User: The target is a DUF2551 domain-containing protein from Methanohalobium: MDSLQLKIKHRLQKFIEKDEDGVRSNILCVFLNKNKLTIDDLYSIITTKYNISRNSVASMVGYIQSKLGIIQSYKKDYKSPTVYYLKDKYAFIIKMVLKQKFTVS

The starting binder is a nanobody: QVQLQESGGGLVQAGGSLRLSCAASGTDIRYDFMGWYRQAPGKQREWVAGILGFGATGYADFVKGRFTISRDNAKNTVFLQMNSLKPEDTAVYYCNRFNFRTREPLGPWGKGTQVTVSS

Co-folded model of the target and the binder:
Amino acid sequence: MDSLQLKIKHRLQKFIEKDEDGVRSNILCVFLNKNKLTIDDLYSIITTKYNISRNSVASMVGYIQSKLGIIQSYKKDYKSPTVYYLKDKYAFIIKMVLKQKFTVS
Amino acid sequence: QVQLQESGGGLVQAGGSLRLSCAASGTDIRYDFMGWYRQAPGKQREWVAGILGFGATGYADFVKGRFTISRDNAKNTVFLQMNSLKPEDTAVYYCNRFNFRTREPLGPWGKGTQVTVSS
């Protein structure tokens, strides 16, 4: 694992440590399983489990993009919703961090 | 609306095996942390095993390699293969989605499936 990947691993570990209600870990799991997501797609999945606003989901995705650097976004034009997707090279690190936290409680 | 239906329980001799199923609707288990819980009479419900959306698994210490959680995404179904069963495994078994951090169930509950292990 190179130095950038180690920094991202540490950021992910801290992000998950602050996951008091499980929402953060669940959002990461959704990104691991669904290649392209809008905020509405993610909100529709998350709100089946958690009492959380669309704005909170959007803020969390923004944090994941800007602070963790593990997702990227695309907007076809000004009328289309922003589409978010996981940078493929970080999927392994996310899985490793979630697995370690799950199996070593 | 999320609905969970457990099945596969029954009466079995100590040392025997059972395979439990949990059919889910109203949610896609690929996006969930799915788990099994059990509750014996007069005891609190306890977490038994969990499976993450990408396939990683975890088990309570008392399982000691005897149970295996798995899933079939196409059938939206979670399984618990229970081997080397002991009388202390006698309980109603439930599946649920769970909080990754605390392992607390998110609800709602299904009816459960009774497992009875005779000595």

Where does it sit?

Model: On a mostly helical surface. The binder's CDR1 lies against target Ser25, Asn26, Cys29, Ile45 and Lys49. CDR2 meets target Leu32, Lys95, Leu98 and Phe102, while CDR3 reaches target Glu20, Lys49, Tyr50 and Phe102. Numbering is sequential along each chain, not by an antibody scheme. All structures and effects on binding here are a prediction model's estimates, not measurements.

User: Would F54Y strengthen the binder's grip?

Model: No, it is predicted to weaken it. In CDR2, Phe54 rests on target Leu32, Lys95 and Leu98. Tyrosine keeps those contacts and adds hydrogen bonds to the backbone of target Lys95 and Lys99. Perhaps these do not repay the cost of taking a hydroxyl out of water. The starting design remains the baseline, the one each mutant is built on and compared with.

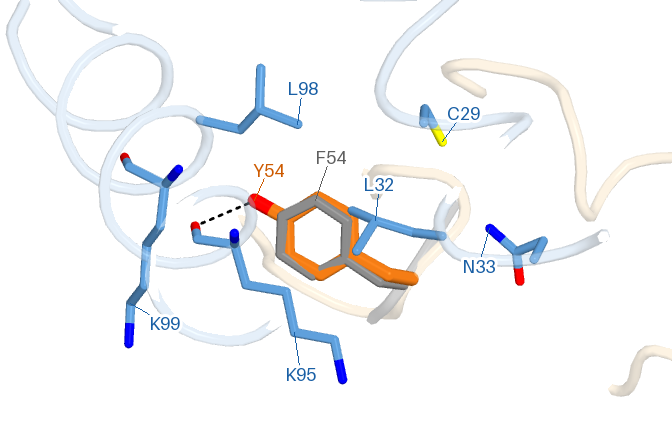
F54Y, with the old side chain gray, the new one orange and target residues, including Leu32, Lys95 and Leu98, blue. These views use one predicted model apiece and draw its polar contacts as dashes; the description keeps to bonds found in a majority of the models.

User: Label the F33Y mutant as gain, loss or neutral.

Model: A large predicted loss. Phe33 in CDR1 sits against target Ser25, Asn26 and Cys29. Tyrosine hydrogen-bonds to Ser25 but leaves Asn26, and binder Leu106 comes off target Tyr50. The longer side chain may fit poorly against this helix.

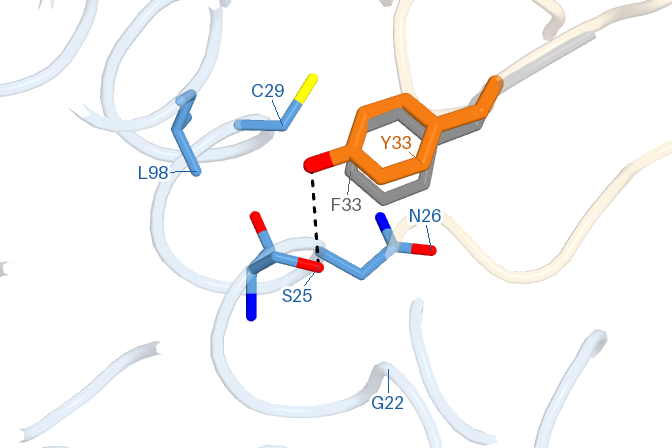
F33Y beside target Ser25, Asn26 and Cys29.

User: If we make Y31H, D32G and F33I, do we lose affinity?

Model: Yes, predicted affinity falls sharply. In the baseline, binder Tyr31 lies across target Val30, Asn33, Lys34 and Ile45, binder Asp32 forms a salt bridge with target Lys49, and binder Phe33 covers target Cys29. The mutant cannot be placed reliably, so its contacts are unknown and no single CDR1 change can be blamed.

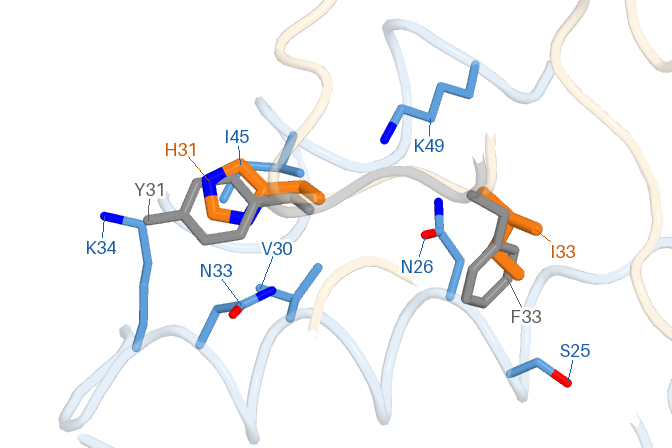
Y31H and F33I, with target Asn26, Val30, Ile45 and Lys49.

User: Weaker or stronger: the binder with L52M and G53S?

Model: Weaker, as modelled. In CDR2, Met52 keeps leucine's contact with target Phe102 and adds target Leu98, while Ser53 settles on target Cys29, which glycine only grazes. However, binder Arg30 and Arg103 lose their hydrogen bonds to target Asn33 and Phe102, respectively. The pair may gain local contact by displacing the other loops.

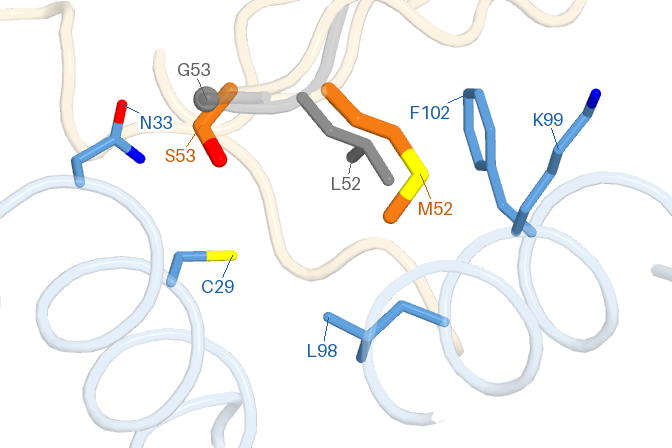
L52M and G53S near target Cys29, Leu98 and Phe102.

User: Claim: the G50I mutant and the baseline bind about equally. True or false?

Model: False; the mutant is predicted to bind far worse. Gly50 in CDR2 scarcely reaches target Phe102. Isoleucine presses on that ring, but the binder's framework Trp47 loses it, and binder Arg97 lets go of target Thr48 and Lys49. Glycine probably leaves room that Phe102 needs.

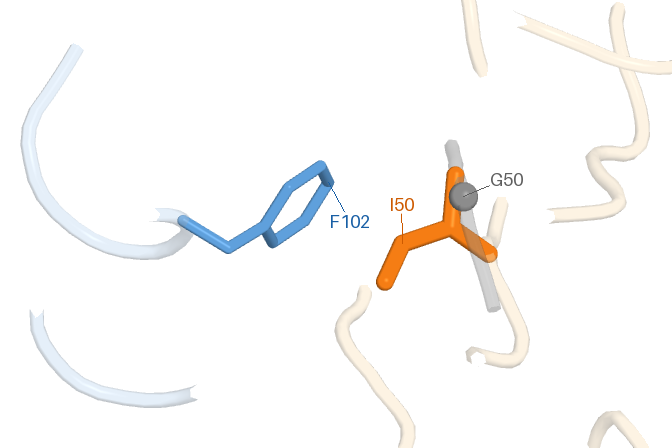
G50I next to target Phe102.

User: Tighter or looser binding after L106F?

Model: Tighter, by prediction, so this becomes the baseline. At this CDR3 position, both side chains touch target Lys49 and Tyr50, though the ring may cover them more fully. Elsewhere, the backbone of binder Gly53 gains a hydrogen bond to target Asn33, and binder Arg101 gains one to the backbone of target Asp19, so the benefit could be partly indirect.

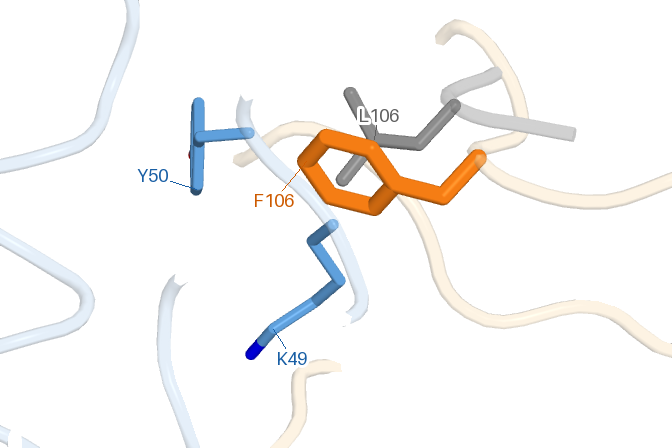
L106F beside target Lys49 and Tyr50.

User: Would F33Y with F106V strengthen the grip?

Model: No, the computed grip weakens. Binder Tyr33 keeps phenylalanine's packing and adds hydrogen bonds to target Ser25 and Asn26. Binder Val106 holds target Lys49 but no longer reaches Tyr50. Tyrosine is unfavorable alone in the starting design, so the loss cannot simply be assigned to valine.

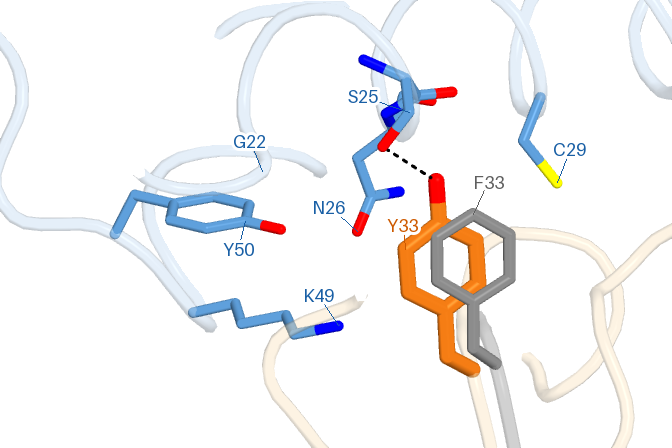
F33Y, shown with target Ser25, Asn26, Cys29, Lys49 and Tyr50.

User: Is F54S with N99G a gain, a loss or neutral?

Model: A loss, and a large one in the model. Binder Ser54 only brushes target Leu32 and Leu98 and lacks the ring's contact with Lys95. In CDR3, Gly99 gives up asparagine's hydrogen bond to the backbone of target Asp21 and may loosen the loop. Either change, or both, could be responsible.

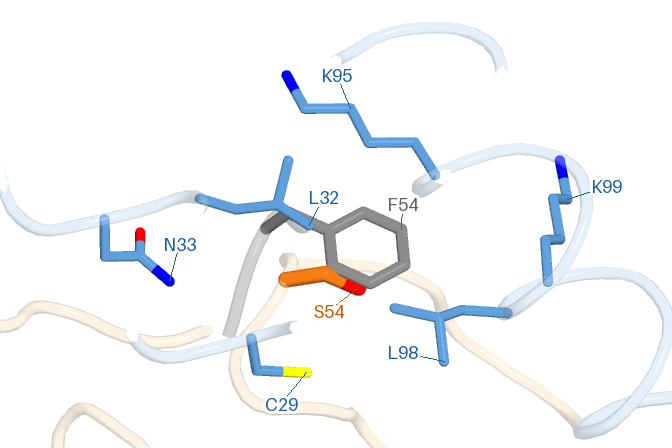
F54S among target Leu32, Lys95 and Leu98.

User: If we make L52F, do we lose affinity?

Model: Yes, affinity is expected to fall. Both side chains lean on target Phe102, so the ring finds no new partner, while binder Arg103 loses a hydrogen bond to target Ser105. The local contacts do not explain the drop.

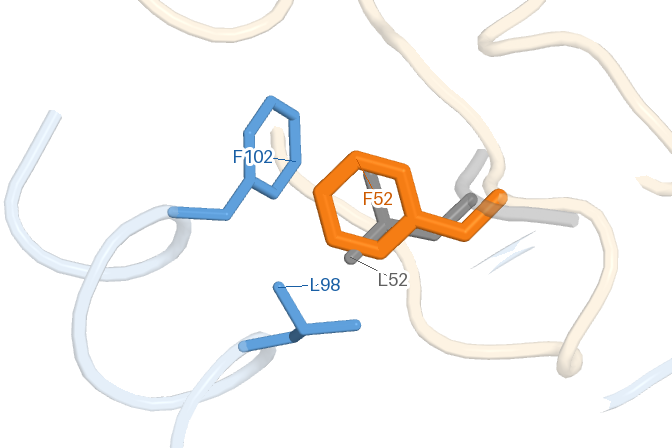
L52F near target Leu98 and Phe102.

User: Weaker or stronger with D32Y?

Model: Weaker, the model suggests. Binder Tyr32 trades the salt bridge to target Lys49 for packing on target Ile45 and hydrogen bonds to its backbone and to Thr48. Binder Tyr31, Gly53 and Arg97 each lose a hydrogen bond, so the new contacts may not cover what is given up.

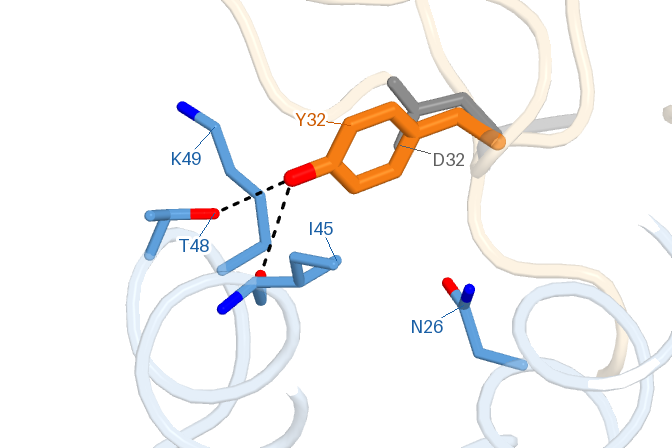
D32Y with target Ile45, Thr48 and Lys49.

User: True or false: the R101Y mutant and the baseline bind about equally?

Model: True, as predicted, and the baseline stays. Arg101 in CDR3 touches the acidic target residues Asp19 and Glu20 but lies near the positive charge of target Lys101. Tyrosine removes that repulsion, rests on target Asp19 and Lys101, and hydrogen-bonds to the backbone of target Ile16 instead of Asp19. The trade appears to balance.

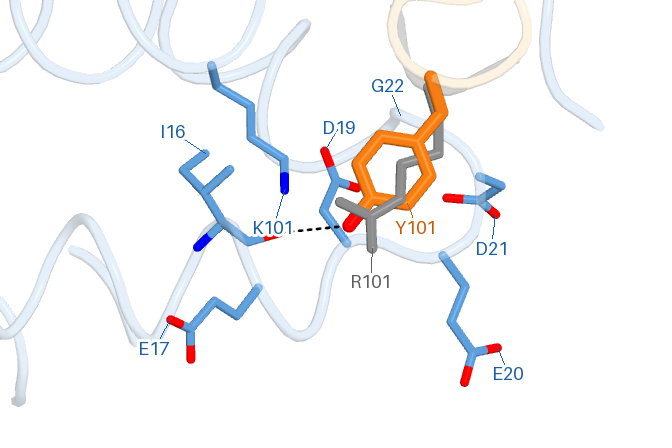
R101Y among target Ile16, Asp19, Glu20 and Lys101.

User: Tighter or looser after F54L?

Model: Much looser, by prediction. Binder Leu54 still meets target Leu32 and Leu98 but misses Lys95. That missing contact may contribute, though Tyr54 keeps it and also falls behind. Being hydrophobic is apparently not enough here.

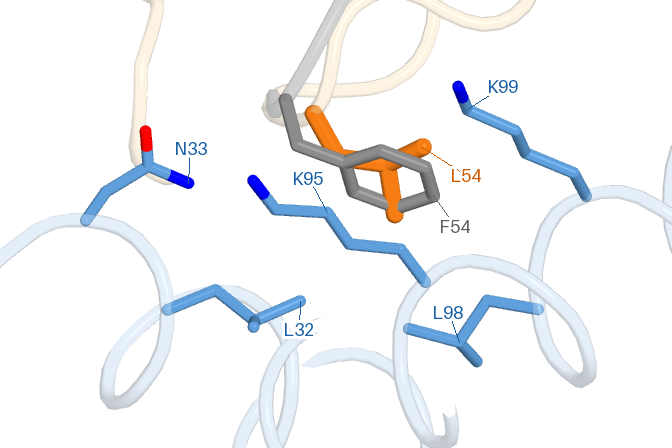
F54L beside target Leu32, Lys95 and Leu98.

User: Would F33Y, F54V and F100I together strengthen the grip?

Model: No, the modelled grip is far weaker. Binder Tyr33 bonds to the backbone of target Ser25 but packs only against Cys29. Binder Val54 touches target Lys95 and Lys99, leaving Leu32 and Leu98. In CDR3, Phe100 spans target Ser25, Leu98, Lys101 and Phe102, whereas isoleucine retains just Phe102. Packing thins at each position, and their shares of the loss cannot be separated.

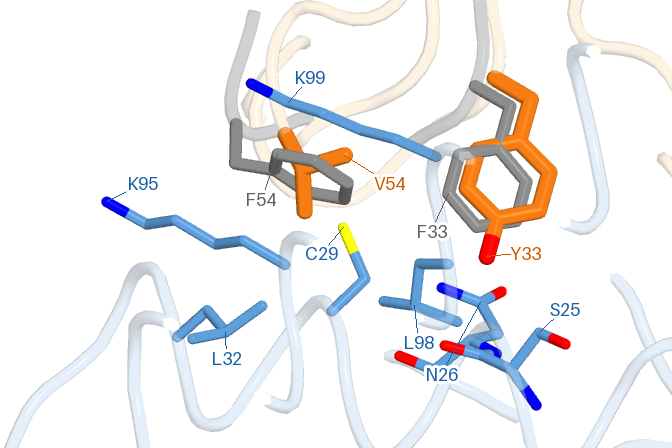
F54V and F33Y with target Ser25, Cys29, Leu32 and Lys95.

User: Gain, loss or neutral for F100M?

Model: Neutral in the prediction, so Phe100 stays. Methionine keeps target Lys101 and Phe102 while dropping Ser25 and Leu98. A long, flexible hydrophobic side chain seems able to stand in for the ring.

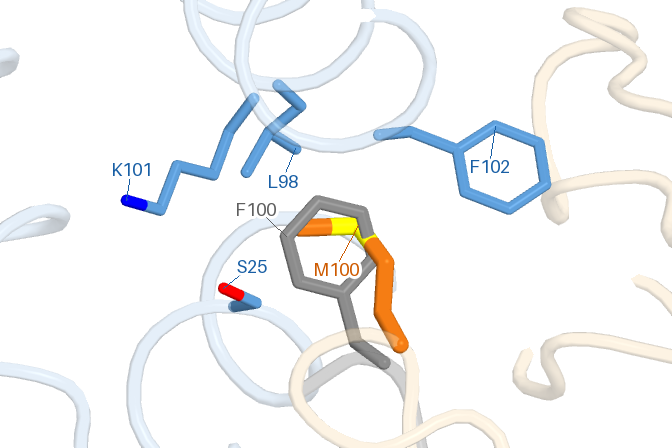
F100M near target Ser25, Leu98, Lys101 and Phe102.

User: If we make D32W and F106T, do we lose affinity?

Model: No, predicted affinity rises, and both changes enter the baseline. Binder Trp32 replaces the salt bridge with broad packing across target Asn26, Ile45, Ile46 and Lys49. Binder Thr106 keeps target Lys49 but releases Tyr50, and binder Tyr31 loses its backbone hydrogen bonds to the target. The large indole plausibly suits the isoleucines and the hydrocarbon stretch of the lysine, though this pair alone does not isolate its effect.

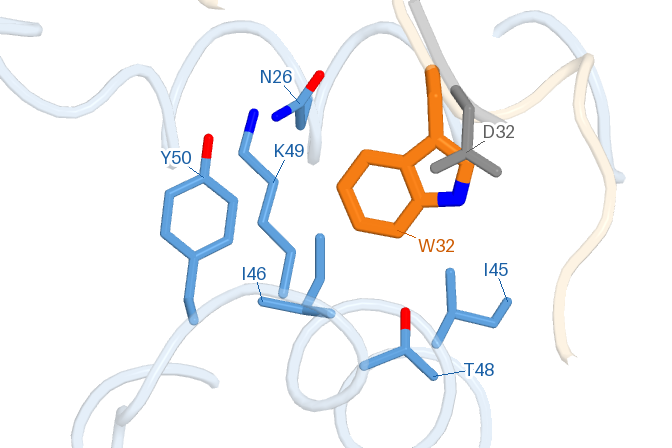
D32W among target Asn26, Ile45, Ile46 and Lys49.

User: Weaker or stronger: the binder with F33H, F54S and T106A?

Model: Stronger, as computed, and all three are carried forward. Binder His33 swaps packing on target Ser25 and Cys29 for hydrogen bonds to Ser25 and Asn26, so a compact polar ring may suit these polar neighbors. Binder Ser54 keeps only target Lys95, while binder Leu52 picks up target Leu98. Binder Ala106 still touches target Lys49, binder Trp32 extends to target Tyr50, and binder Thr27 bonds to target Thr48. No change can take sole credit, and F54S, also present in a much poorer mutant, may depend on its company.

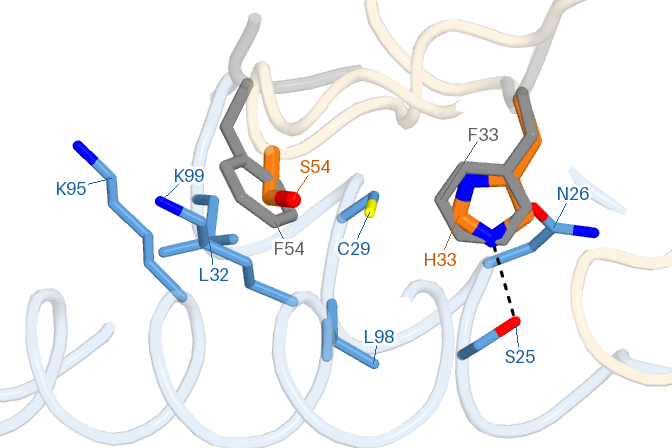
F54S and F33H with target Ser25, Asn26, Lys95 and Leu98.

User: Claim: with Y31W and H33L, binding about equals the baseline's. True or false?

Model: False; predicted binding is far worse. Leucine cannot make the side-chain hydrogen bonds of binder His33, and tryptophan may be too bulky where binder Tyr31 meets target Val30, Lys34 and Ile45. Both ideas are conjecture, since the model finds no dependable arrangement for this mutant.

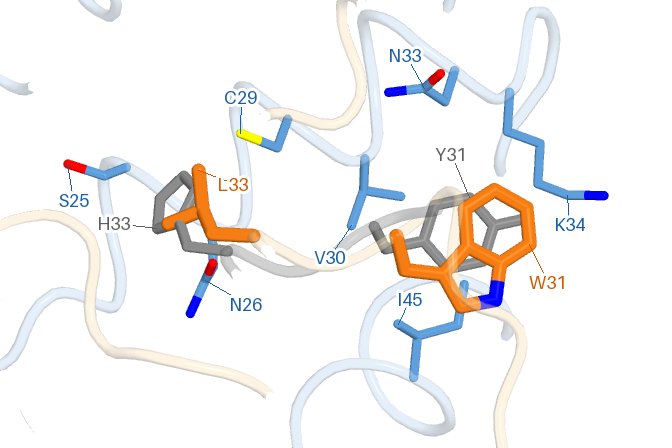
Y31W and H33L with target Ser25, Asn26, Val30 and Ile45.

User: Tighter or looser after W32D?

Model: Looser in the model, so Trp32 stays. Aspartate restores the salt bridge with target Lys49 and hydrogen-bonds to target Asn26, but abandons Ile45, Ile46 and Tyr50. This isolates binder position 32 and suggests that, in this baseline, covering that patch is worth more than pairing charges.

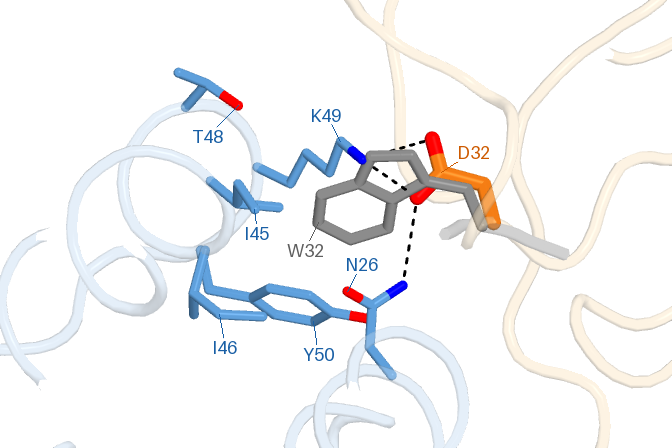
W32D beside target Asn26, Ile45, Ile46, Lys49 and Tyr50.

User: Which design is best overall?

Model: The one carrying D32W, F33H, F54S and L106A relative to the start. It is predicted to bind far better than the starting nanobody, with a confidently modelled interface.

Its sequence is: QVQLQESGGGLVQAGGSLRLSCAASGTDIRYWHMGWYRQAPGKQREWVAGILGSGATGYADFVKGRFTISRDNAKNTVFLQMNSLKPEDTAVYYCNRFNFRTREPAGPWGKGTQVTVSS

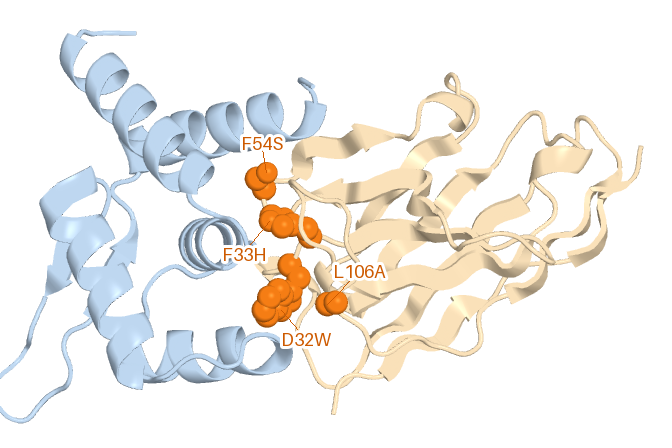
The whole final complex, with the target pale blue, the binder pale orange and the side chains that differ from the start as orange spheres.

User: What does this target want from a binder?

Model: The predictions favor a CDR1 that combines broad aromatic packing with a compact polar contact. Binder Tyr31 covers target Val30, Lys34 and Ile45, and binder Trp32 covers target Ile45, Ile46, Lys49 and Tyr50. Binder His33 hydrogen-bonds to target Ser25 and Asn26, although its support comes only in combination with the small binder residues Ser54 and Ala106.

Around target Phe102, they favor a hydrophobic cradle of binder Trp47, Leu52, Phe98 and Phe100, with Gly50 leaving space. Binder position 100 also accepts methionine, and position 101 takes arginine or tyrosine.

In the binder, they argue against isoleucine at 50, phenylalanine at 52, tyrosine at 32, 33 or 54, leucine at 54, and the tested combinations that replace positions 31 and 33 together. Extra hydrogen bonds alone are a poor guide: several mutants gain them and still lose predicted affinity, so judge each change by what happens across the whole interface.